How can an antibody grip a surface crowded with positive side chains, yet interrupted by acidic and hydrophobic ones? This site, on the glyoxalase/bleomycin resistance protein/dioxygenase of Allomeiothermus silvanus, poses that problem. Every structure and outcome here is computed, and none is measured.

Target: MNKYLSRVSLYTPDLEPALEFYRSLGLEPRRELPARKGHRAVELGFSGSPGQASSEAACLILHDDPRRQFTDLEIEVEDVRELYKTLKLNPAILWLELPGEGADGWQATLRGPDGNVLHIHSS

Starting antibody Fv: VH: QVQLQESGPGLVKPSETLSVTCTVSGGSIDPNKYEWGWIRQPPGKGLEWIGSIGPNGTLFYNPSLKSRVTISVDTSKNQFSLKLSSVTAADTAVYYCARAHRVGGGPGTFELYVYFQHWGQGTLVTVSS VL: DIQMTQSPSTLSASVGDSVTITCRASQSITSYLAWYQQKPGKAPKLLIYKASSLASGVPSRFSGSGSGTEFTLTISSLQPDDFATYYCQQDYDDPFTFGQGTKLEIK

Predicted structure:
């Protein structure tokens, strides 16, 4: 079962003008994320207000790596392994990365029946 | 399971254009999903990445070869091809096509790892007068 | 270009031995490293990606470690099938570059 949408990533060939546009919509740069040499990835979110847990709020990742010229999504779920048991029965799903345990919990990556990429994770 | 098979001319004269074609079966060429690359190996020597086709058809080239390299896709034949112009004896090599998997670094990260999981058998191209 | 230097160039060992092959990058590549095995007349076969992740179908006697500029491939309890040439490859920057190779020979 899905818990919340955690991240959307967008490619831009020209990061600084894109950052200016998203700031005009109220999205603030929060941090730089590690990226391949010569490329940047910047996490953006709305300005903090009391009462919203940041781990449950979606953030936007803007980046300029041309190897990642697609939109993808991250979804926090309660249990990646349980969700995998259900989803593996669907032959239209292509698993790009099978469930695995990392330092921060379980994760997997799939391409759904419509061709979109989803990263699923649980702590 | 996806299979890749190179076909090439065997012998090319110096200054001419070397052309190798990779035929893909058991899956479609989809550069948004996988990176499709050319790697070569001179006899008895190591591996050299020539270039790849990635998302939206973006071409990535080894700068040392960029002026001489053309990489293209024919989706109707499910093939991708390499042309290398103005060849010399130094271009004698086994030419491999390969499909690379792209994998992230995990939750909250933006790392992207690229590694070649499926390879063709290779085809030797000799440059000799 | 990021240069990848392997050591040793040639390694002799017996079935049952454990061996270690080293790969050094000319600058930090964090964990952007893969290892390949190649037998004569055959294409390379992926063993390790992300410096330490074992590829599908690869025996657990193969392991990778390291980050930054220094990386190792360890093969424990060598089998006859393991005598081959090994290459590291960085995928941190274009061009992707390979080490010069380490040939593992039967003693």
């Amino acid at each position: 079962m899905n818990k919340y949408l955690s991240r959307v990533s967008l490619y831009t060939p020209d990061l600084e003008p894109a950052l200016e546009f998203y700031r005009s919509l109220g999205l603030e740069p929060r941090r730089e994320l590690p990226a391949r040499k010569g490329h940047r990835a910047v996490e953006l979110g709305f300005s903090g207000s009391p009462g919203q847990a940041s781990s449950e709020a979606a953030c936007l990742i803007l980046h300029d790596d041309p190897r990642r010229q697609f939109t993808d999504l991250e979804i926090e779920v309660e249990d990646v392994r349980e969700l995998y048991k259900t989803l593996k029965l669907n032959p239209a799903i292509l698993w790009l990365e099978l469930p695995g345990e990392g330092a921060d919990g379980w994760q997997a990556t799939l391409r759904g029946p419509d061709g979109n990429v989803l990263h699923i994770h649980s702590s | 399971q996806v299979q890749l098979q190179e076909s090439g001319p065997g012998l090319v004269k110096p200054s001419e254009t070397l052309s190798v074609t990779c035929t893909v079966s058991g899956g479609s060429i989809d550069p948004n999903k996988y990176e499709w690359g050319w790697i070569r190996q001179p006899p008895g020597k190591g591996l050299e990445w020539i270039g790849s086709i990635g998302p939206n058809g973006t071409l990535f080239y080894n700068p040392s070869l960029k002026s001489r390299v053309t990489i293209s896709v024919d989706t109707s034949k499910n093939q991708f091809s390499l042309k290398l112009s103005s060849v010399t004896a130094a271009d004698t090599a086994v030419y491999y096509c390969a499909r690379a998997h792209r994998v992230g670094g995990g939750p909250g990260t933006f790392e992207l790892y690229v590694y070649f999981q499926h390879w063709g058998q290779g085809t030797l191209v000799t440059v000799s007068s | 270009d990021i240069q990848m230097t392997q050591s040793p160039s040639t390694l002799s060992a017996s079935v049952g031995d454990s061996v270690t092959i080293t790969c050094r990058a000319s600058q930090s590549i964090t964990s952007y490293l893969a290892w390949y095995q190649q037998k004569p007349g055959k294409a390379p076969k992926l063993l390790i990606y992300k410096a330490s992740s074992l590829a599908s179908g690869v025996p657990s006697r193969f392991s990778g470690s390291g980050s930054g500029t220094e990386f190792t491939l360890t093969i424990s309890s060598l089998q006859p099938d393991d005598f081959a040439t090994y290459y590291c490859q960085q995928d941190y920057d274009d061009p992707f570059t390979f080490g010069q190779g380490t040939k593992l020979e039967i003693k």

Numbering is sequential along each chain. Antibody residues are marked heavy or light, and the parent is the best design so far.

## Trial 1

Problem: Can heavy Lys33Leu with Gly108Phe out-bind the starting design in prediction?

Solution: Yes, it can, and both substitutions carry forward. Heavy Leu33 still packs against target Arg111 and trades target Leu94 for Leu96. Heavy Phe108, like glycine, only grazes the target. Removing a positive charge beside arginine may help, though neither substitution is tested alone.

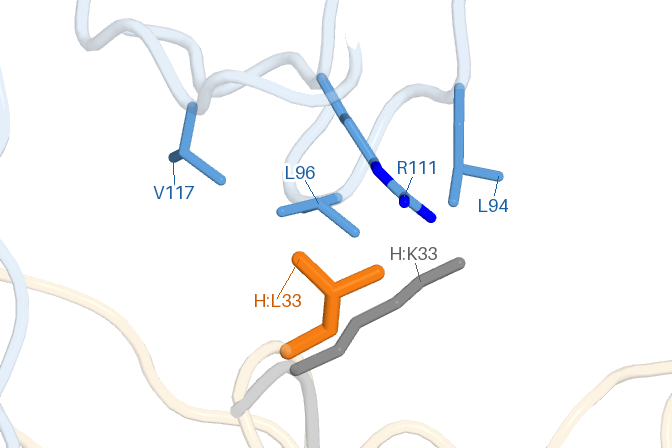
Heavy Lys33Leu, old side chain gray and new orange, with target Leu94, Leu96 and Arg111 in blue. In every panel, a dashed line is a polar contact in that particular model; the text follows the consensus of the predictions, so the two can differ.

## Trial 2

Problem: Determine whether heavy Phe108Ser with light Asp94Leu retains, exceeds or falls short of the parent's predicted binding.

Solution: It falls short. Heavy Ser108 gains hydrogen bonds to target Asp104, but light Leu94 forfeits the salt bridges to target Arg36 and Arg67, probably the weightier change.

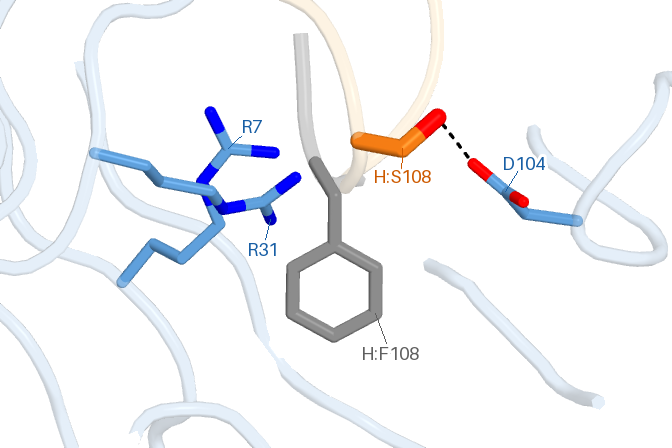
Heavy Phe108Ser with target Arg7, Arg31 and Asp104.

## Trial 3

Problem: What is the expected effect of heavy Val103Glu with light Asp94Val?

Solution: Binding is expected to diminish greatly. The variant cannot be placed reliably, so only the old contacts offer clues. Heavy Val103 rests against target Glu97, which could repel glutamate, and light Val94 cannot form aspartate's salt bridges.

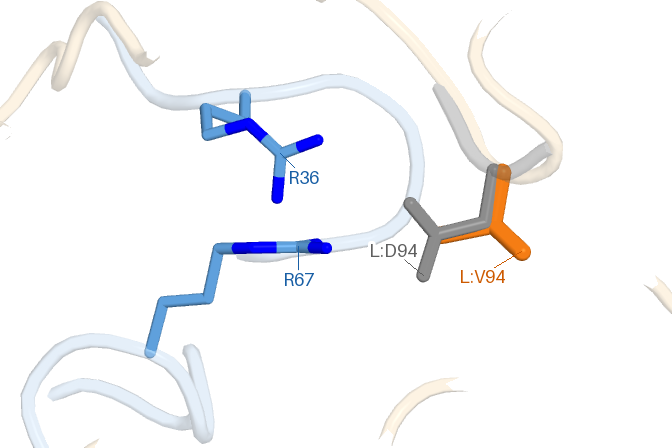
Light Asp94Val, overlaid on the parent's pose, with target Arg36 and Arg67.

## Trial 4

Problem: Can heavy Pro107Val with light Asp94His out-bind the parent in prediction?

Solution: No, it falls far short, and its placement is uncertain. In the parent, heavy Pro107 touches target His121 and hydrogen-bonds through its backbone to target Arg7. Reshaping that loop may hurt, as may removing the negative charge of light Asp94.

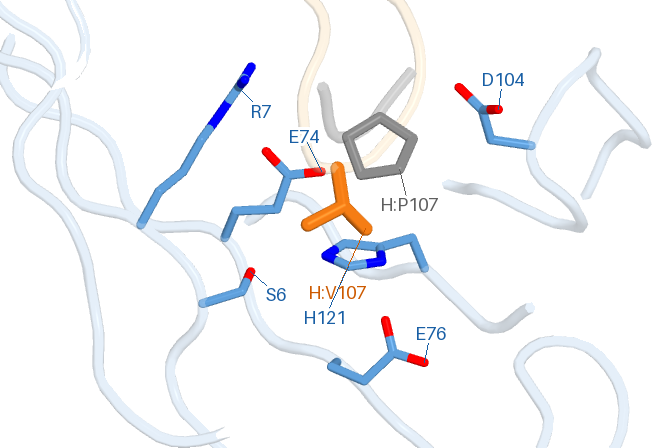
Heavy Pro107Val, overlaid on the parent's pose, with target Arg7 and His121.

## Trial 5

Problem: Determine how heavy Thr58Val with Thr109Lys compares with the parent in predicted binding.

Solution: It falls short. Heavy Val58 lacks the hydroxyl that bonds to target Gln69. Heavy Lys109 keeps a backbone bond to target Arg7 but loses packing against target Pro34, and its charge may suit this basic neighborhood poorly.

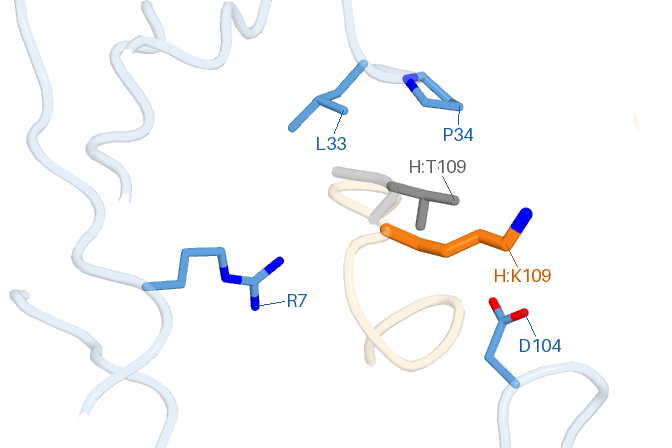
Heavy Thr109Lys with target Arg7 and Pro34.

## Trial 6

Problem: What should heavy Pro31Leu with Gly104Val do to binding?

Solution: Essentially no effect is expected. Heavy position 31 makes no lasting contact either way. Heavy Val104 adds packing against target Arg68 and His119, perhaps offset by contacts lost elsewhere with target Ser9, Gln69 and Phe70. The parent stays.

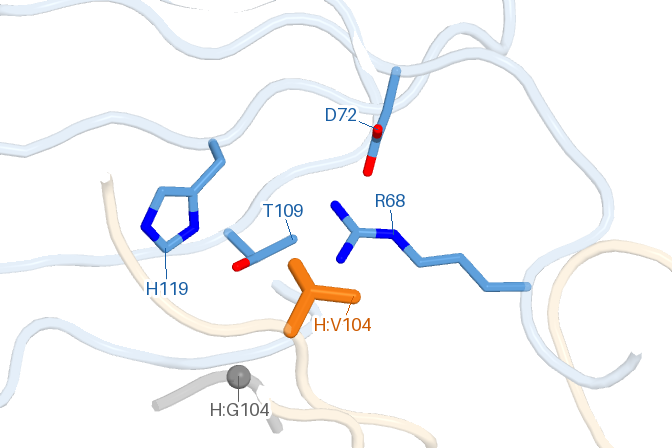
Heavy Gly104Val with target Arg68 and His119.

## Trial 7

Problem: Is heavy Phe108Pro with Phe110Trp predicted to out-bind the parent?

Solution: No, it ties and is set aside. Heavy Trp110 covers much the same patch as phenylalanine, including target Leu33, Ala41 and Ile61. Heavy Pro108 gains a backbone bond to target Arg31, while the loop loses others to target Arg7 and Pro34, apparently an even exchange.

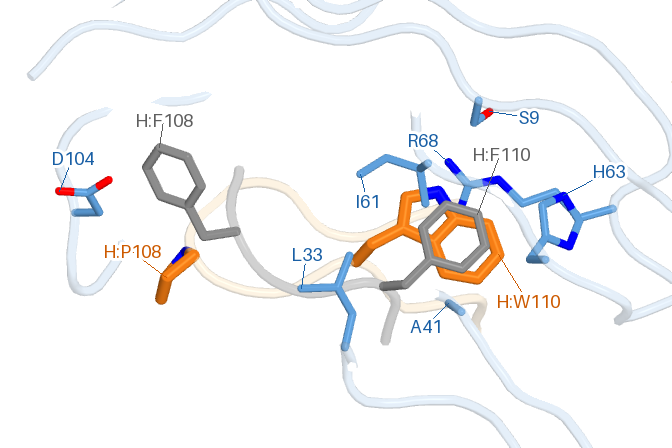
Heavy Phe110Trp and Phe108Pro with target Leu33, Ile61 and Asp104.

## Trial 8

Problem: Determine whether heavy Arg102Phe, Phe108Gly and Phe110Gly together retain, exceed or fall short of the parent's predicted binding.

Solution: They exceed it, and all carry forward. Heavy Phe102 replaces a hydrogen bond to the backbone of target Arg67 with packing against target Arg67 and Phe70, plausibly also easing charge repulsion. Heavy position 108 remains peripheral. Heavy Gly110 keeps its backbone bond to target Pro34 but surrenders extensive packing; the contacts do not explain why that is tolerated.

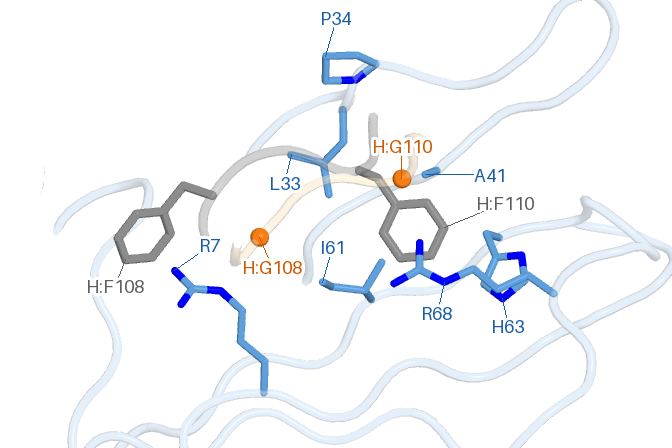
Heavy Phe110Gly and Phe108Gly with target Leu33, Pro34 and Ile61.

## Trial 9

Problem: What is the expected effect of heavy Glu111Gln with light Tyr92Asn and Phe96Glu?

Solution: Weaker binding is expected. Light Glu96 swaps packing for a salt bridge with target Arg67. However, light Asn92 only brushes target Arg36 and Lys37, where tyrosine packs, and heavy Gln111 loses hold of target Pro34. Added charge pairing seems insufficient compensation.

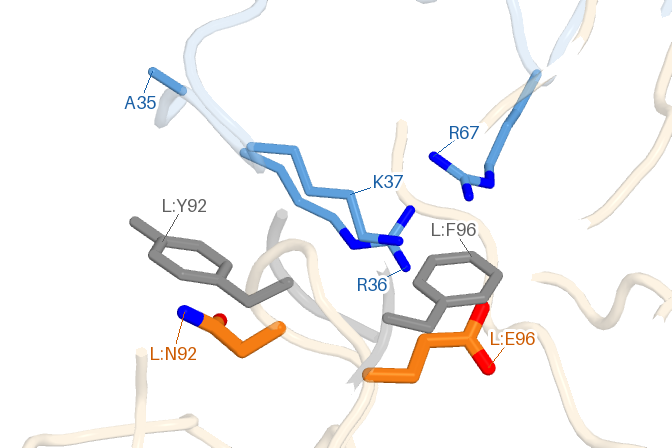
Light Tyr92Asn and Phe96Glu with target Arg36, Lys37 and Arg67.

## Trial 10

Problem: Can heavy Leu33Ile, Glu35Val and Phe102Gln together out-bind the parent in prediction?

Solution: No, they fall far short, leaving no trustworthy bound arrangement. Heavy Val35 cannot supply glutamate's salt bridge to target Arg67, and heavy Gln102 lacks the ring that meets target Phe70. Either could hurt, as could altered branching at heavy position 33, beside target Arg111.

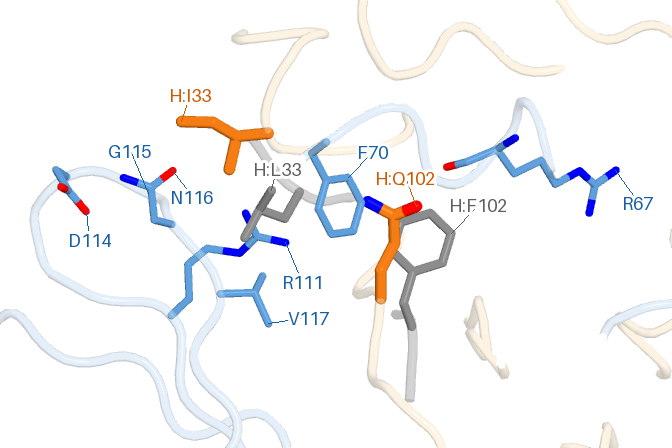
Heavy Leu33Ile and Phe102Gln with target Arg67, Phe70 and Arg111.

## Trial 11

Problem: Determine how heavy Val103Glu with Thr109Leu compares with the parent in modelled binding.

Solution: It falls short. Heavy Leu109 adds packing against target Arg7, Ile61 and His119, but the loop's backbone bonds to target Pro34 disappear. Heavy Glu103 also brings negative charge beside target Glu97, probably a poorer match than valine.

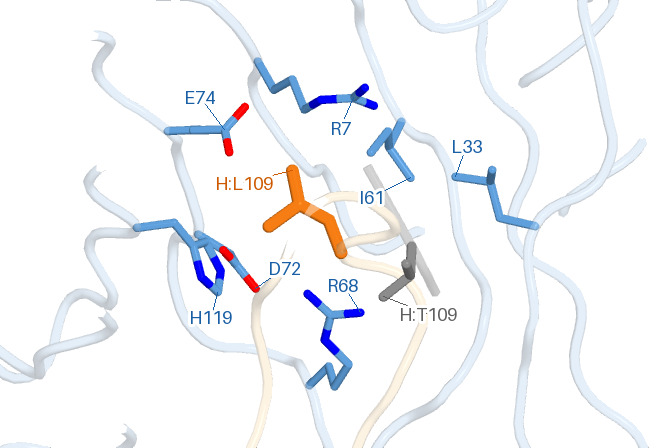
Heavy Thr109Leu with target Arg7, Ile61 and His119.

## Trial 12

Problem: What should heavy Gly108Asn with light Asp91Gln do to binding?

Solution: Little or no change is expected, so the parent stays. Where contact was faint, heavy Asn108 hydrogen-bonds to target Arg7 and Arg31, and light Gln91 makes a backbone bond to target Arg36. These bonds may merely repay the cost of displacing water.

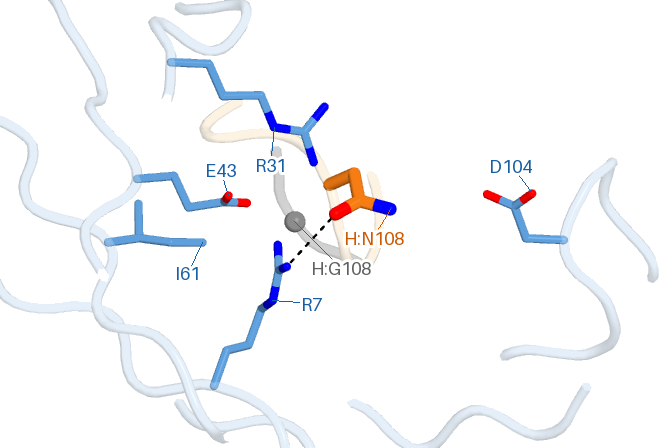
Heavy Gly108Asn with target Arg7 and Arg31.

## Trial 13

Problem: Is heavy Pro55Ile with Pro107Phe predicted to out-bind the parent?

Solution: Yes, and both carry forward. Heavy Phe107 keeps proline's contacts with target Gln107 and His121 and extends to target Glu74, His119 and Ile120, adding a backbone bond to that glutamate. Heavy Ile55 shifts packing from target Arg67 to Gln69 and Phe70. A closer fit at either position could explain the gain.

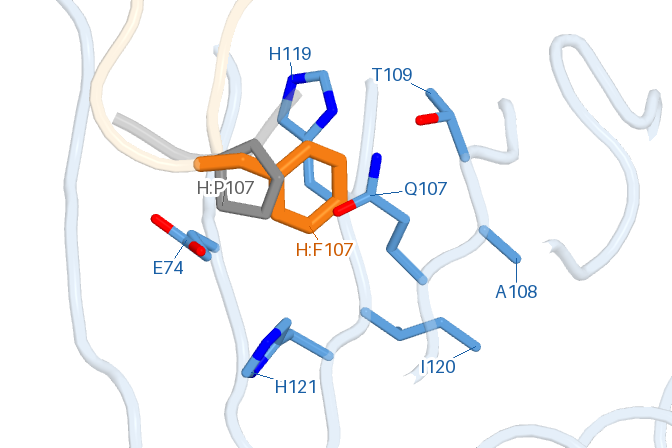
Heavy Pro107Phe with target Glu74, Gln107, His119, Ile120 and His121.

## Trial 14

Problem: Determine whether heavy Thr58Val with Gly108Phe retains, exceeds or falls short of the parent's predicted binding.

Solution: It falls short. Heavy Val58 again gives up the hydrogen bond to target Gln69, a plausible cost. Heavy Phe108 only skims the surface despite its bulk, and heavy Phe107 loses its backbone bond to target Glu74.

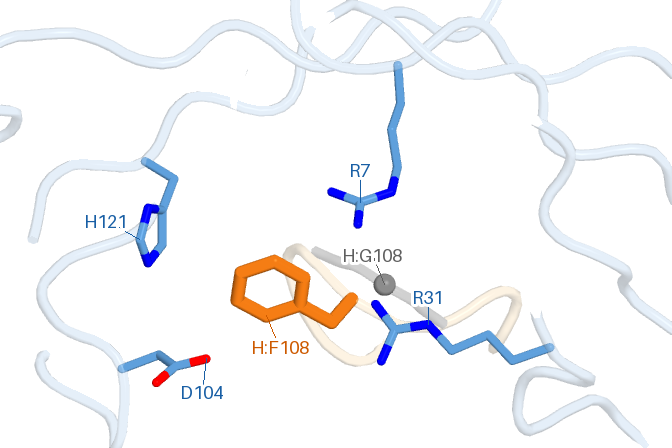
Heavy Gly108Phe with target Arg7 and Arg31.

## Trial 15

Problem: What is the expected effect of heavy Phe60Tyr and Gly108Ser with light Lys50Pro?

Solution: Binding is expected to drop sharply. Light Pro50 removes the salt bridge to target Glu97 and may distort its loop. Heavy Tyr60 keeps contact with target Arg67 but loses Pro66, while heavy Ser108 remains marginal. Their separate shares are unknown.

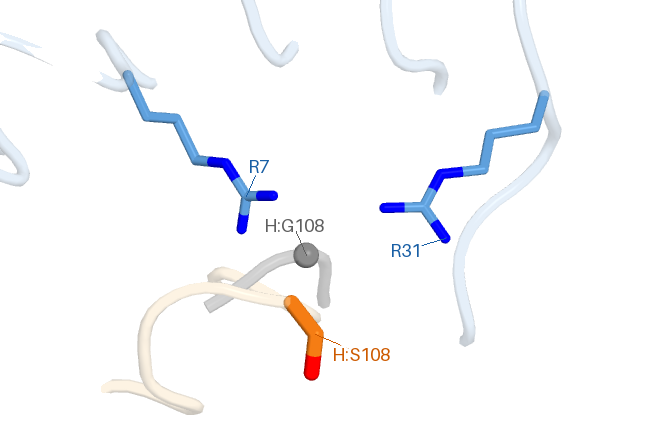
Heavy Gly108Ser with target Arg7 and Arg31.

## What this target wants

The best design comes from trial 13 and carries heavy Lys33Leu, Pro55Ile, Arg102Phe, Pro107Phe and Phe110Gly. It is predicted to bind far better than the start, with moderate confidence in the interface.

Final design: VH: QVQLQESGPGLVKPSETLSVTCTVSGGSIDPNLYEWGWIRQPPGKGLEWIGSIGINGTLFYNPSLKSRVTISVDTSKNQFSLKLSSVTAADTAVYYCARAHFVGGGFGTGELYVYFQHWGQGTLVTVSS VL: DIQMTQSPSTLSASVGDSVTITCRASQSITSYLAWYQQKPGKAPKLLIYKASSLASGVPSRFSGSGSGTEFTLTISSLQPDDFATYYCQQDYDDPFTFGQGTKLEIK

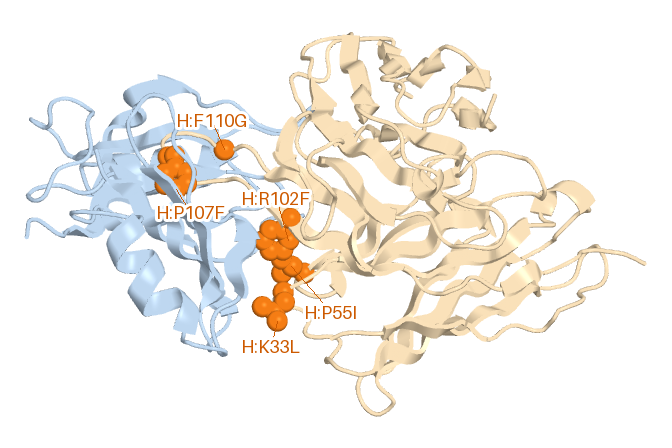
The final complex, target pale blue and antibody pale orange, with side chains that differ from the start as orange spheres.

Because substitutions come in groups, individual preferences are inferences. The predictions favor matched charges: acidic heavy Glu35 and light Asp93 and Asp94 facing the target's Arg36, Lys37 and Arg67, and light Lys50 facing target Glu97. They favor aliphatic side chains at heavy 33 and 55, aromatic rings at heavy 102 and 107, retained rings at heavy 60 and light 92 and 96, and a hydroxyl at heavy 58 for target Gln69. Glycine suffices at heavy 108 and 110, with backbone bonding to target Pro34 preserved. The predictions disfavor neutralizing light 94, placing an acid at heavy 103, and sacrificing established salt bridges for contacts elsewhere.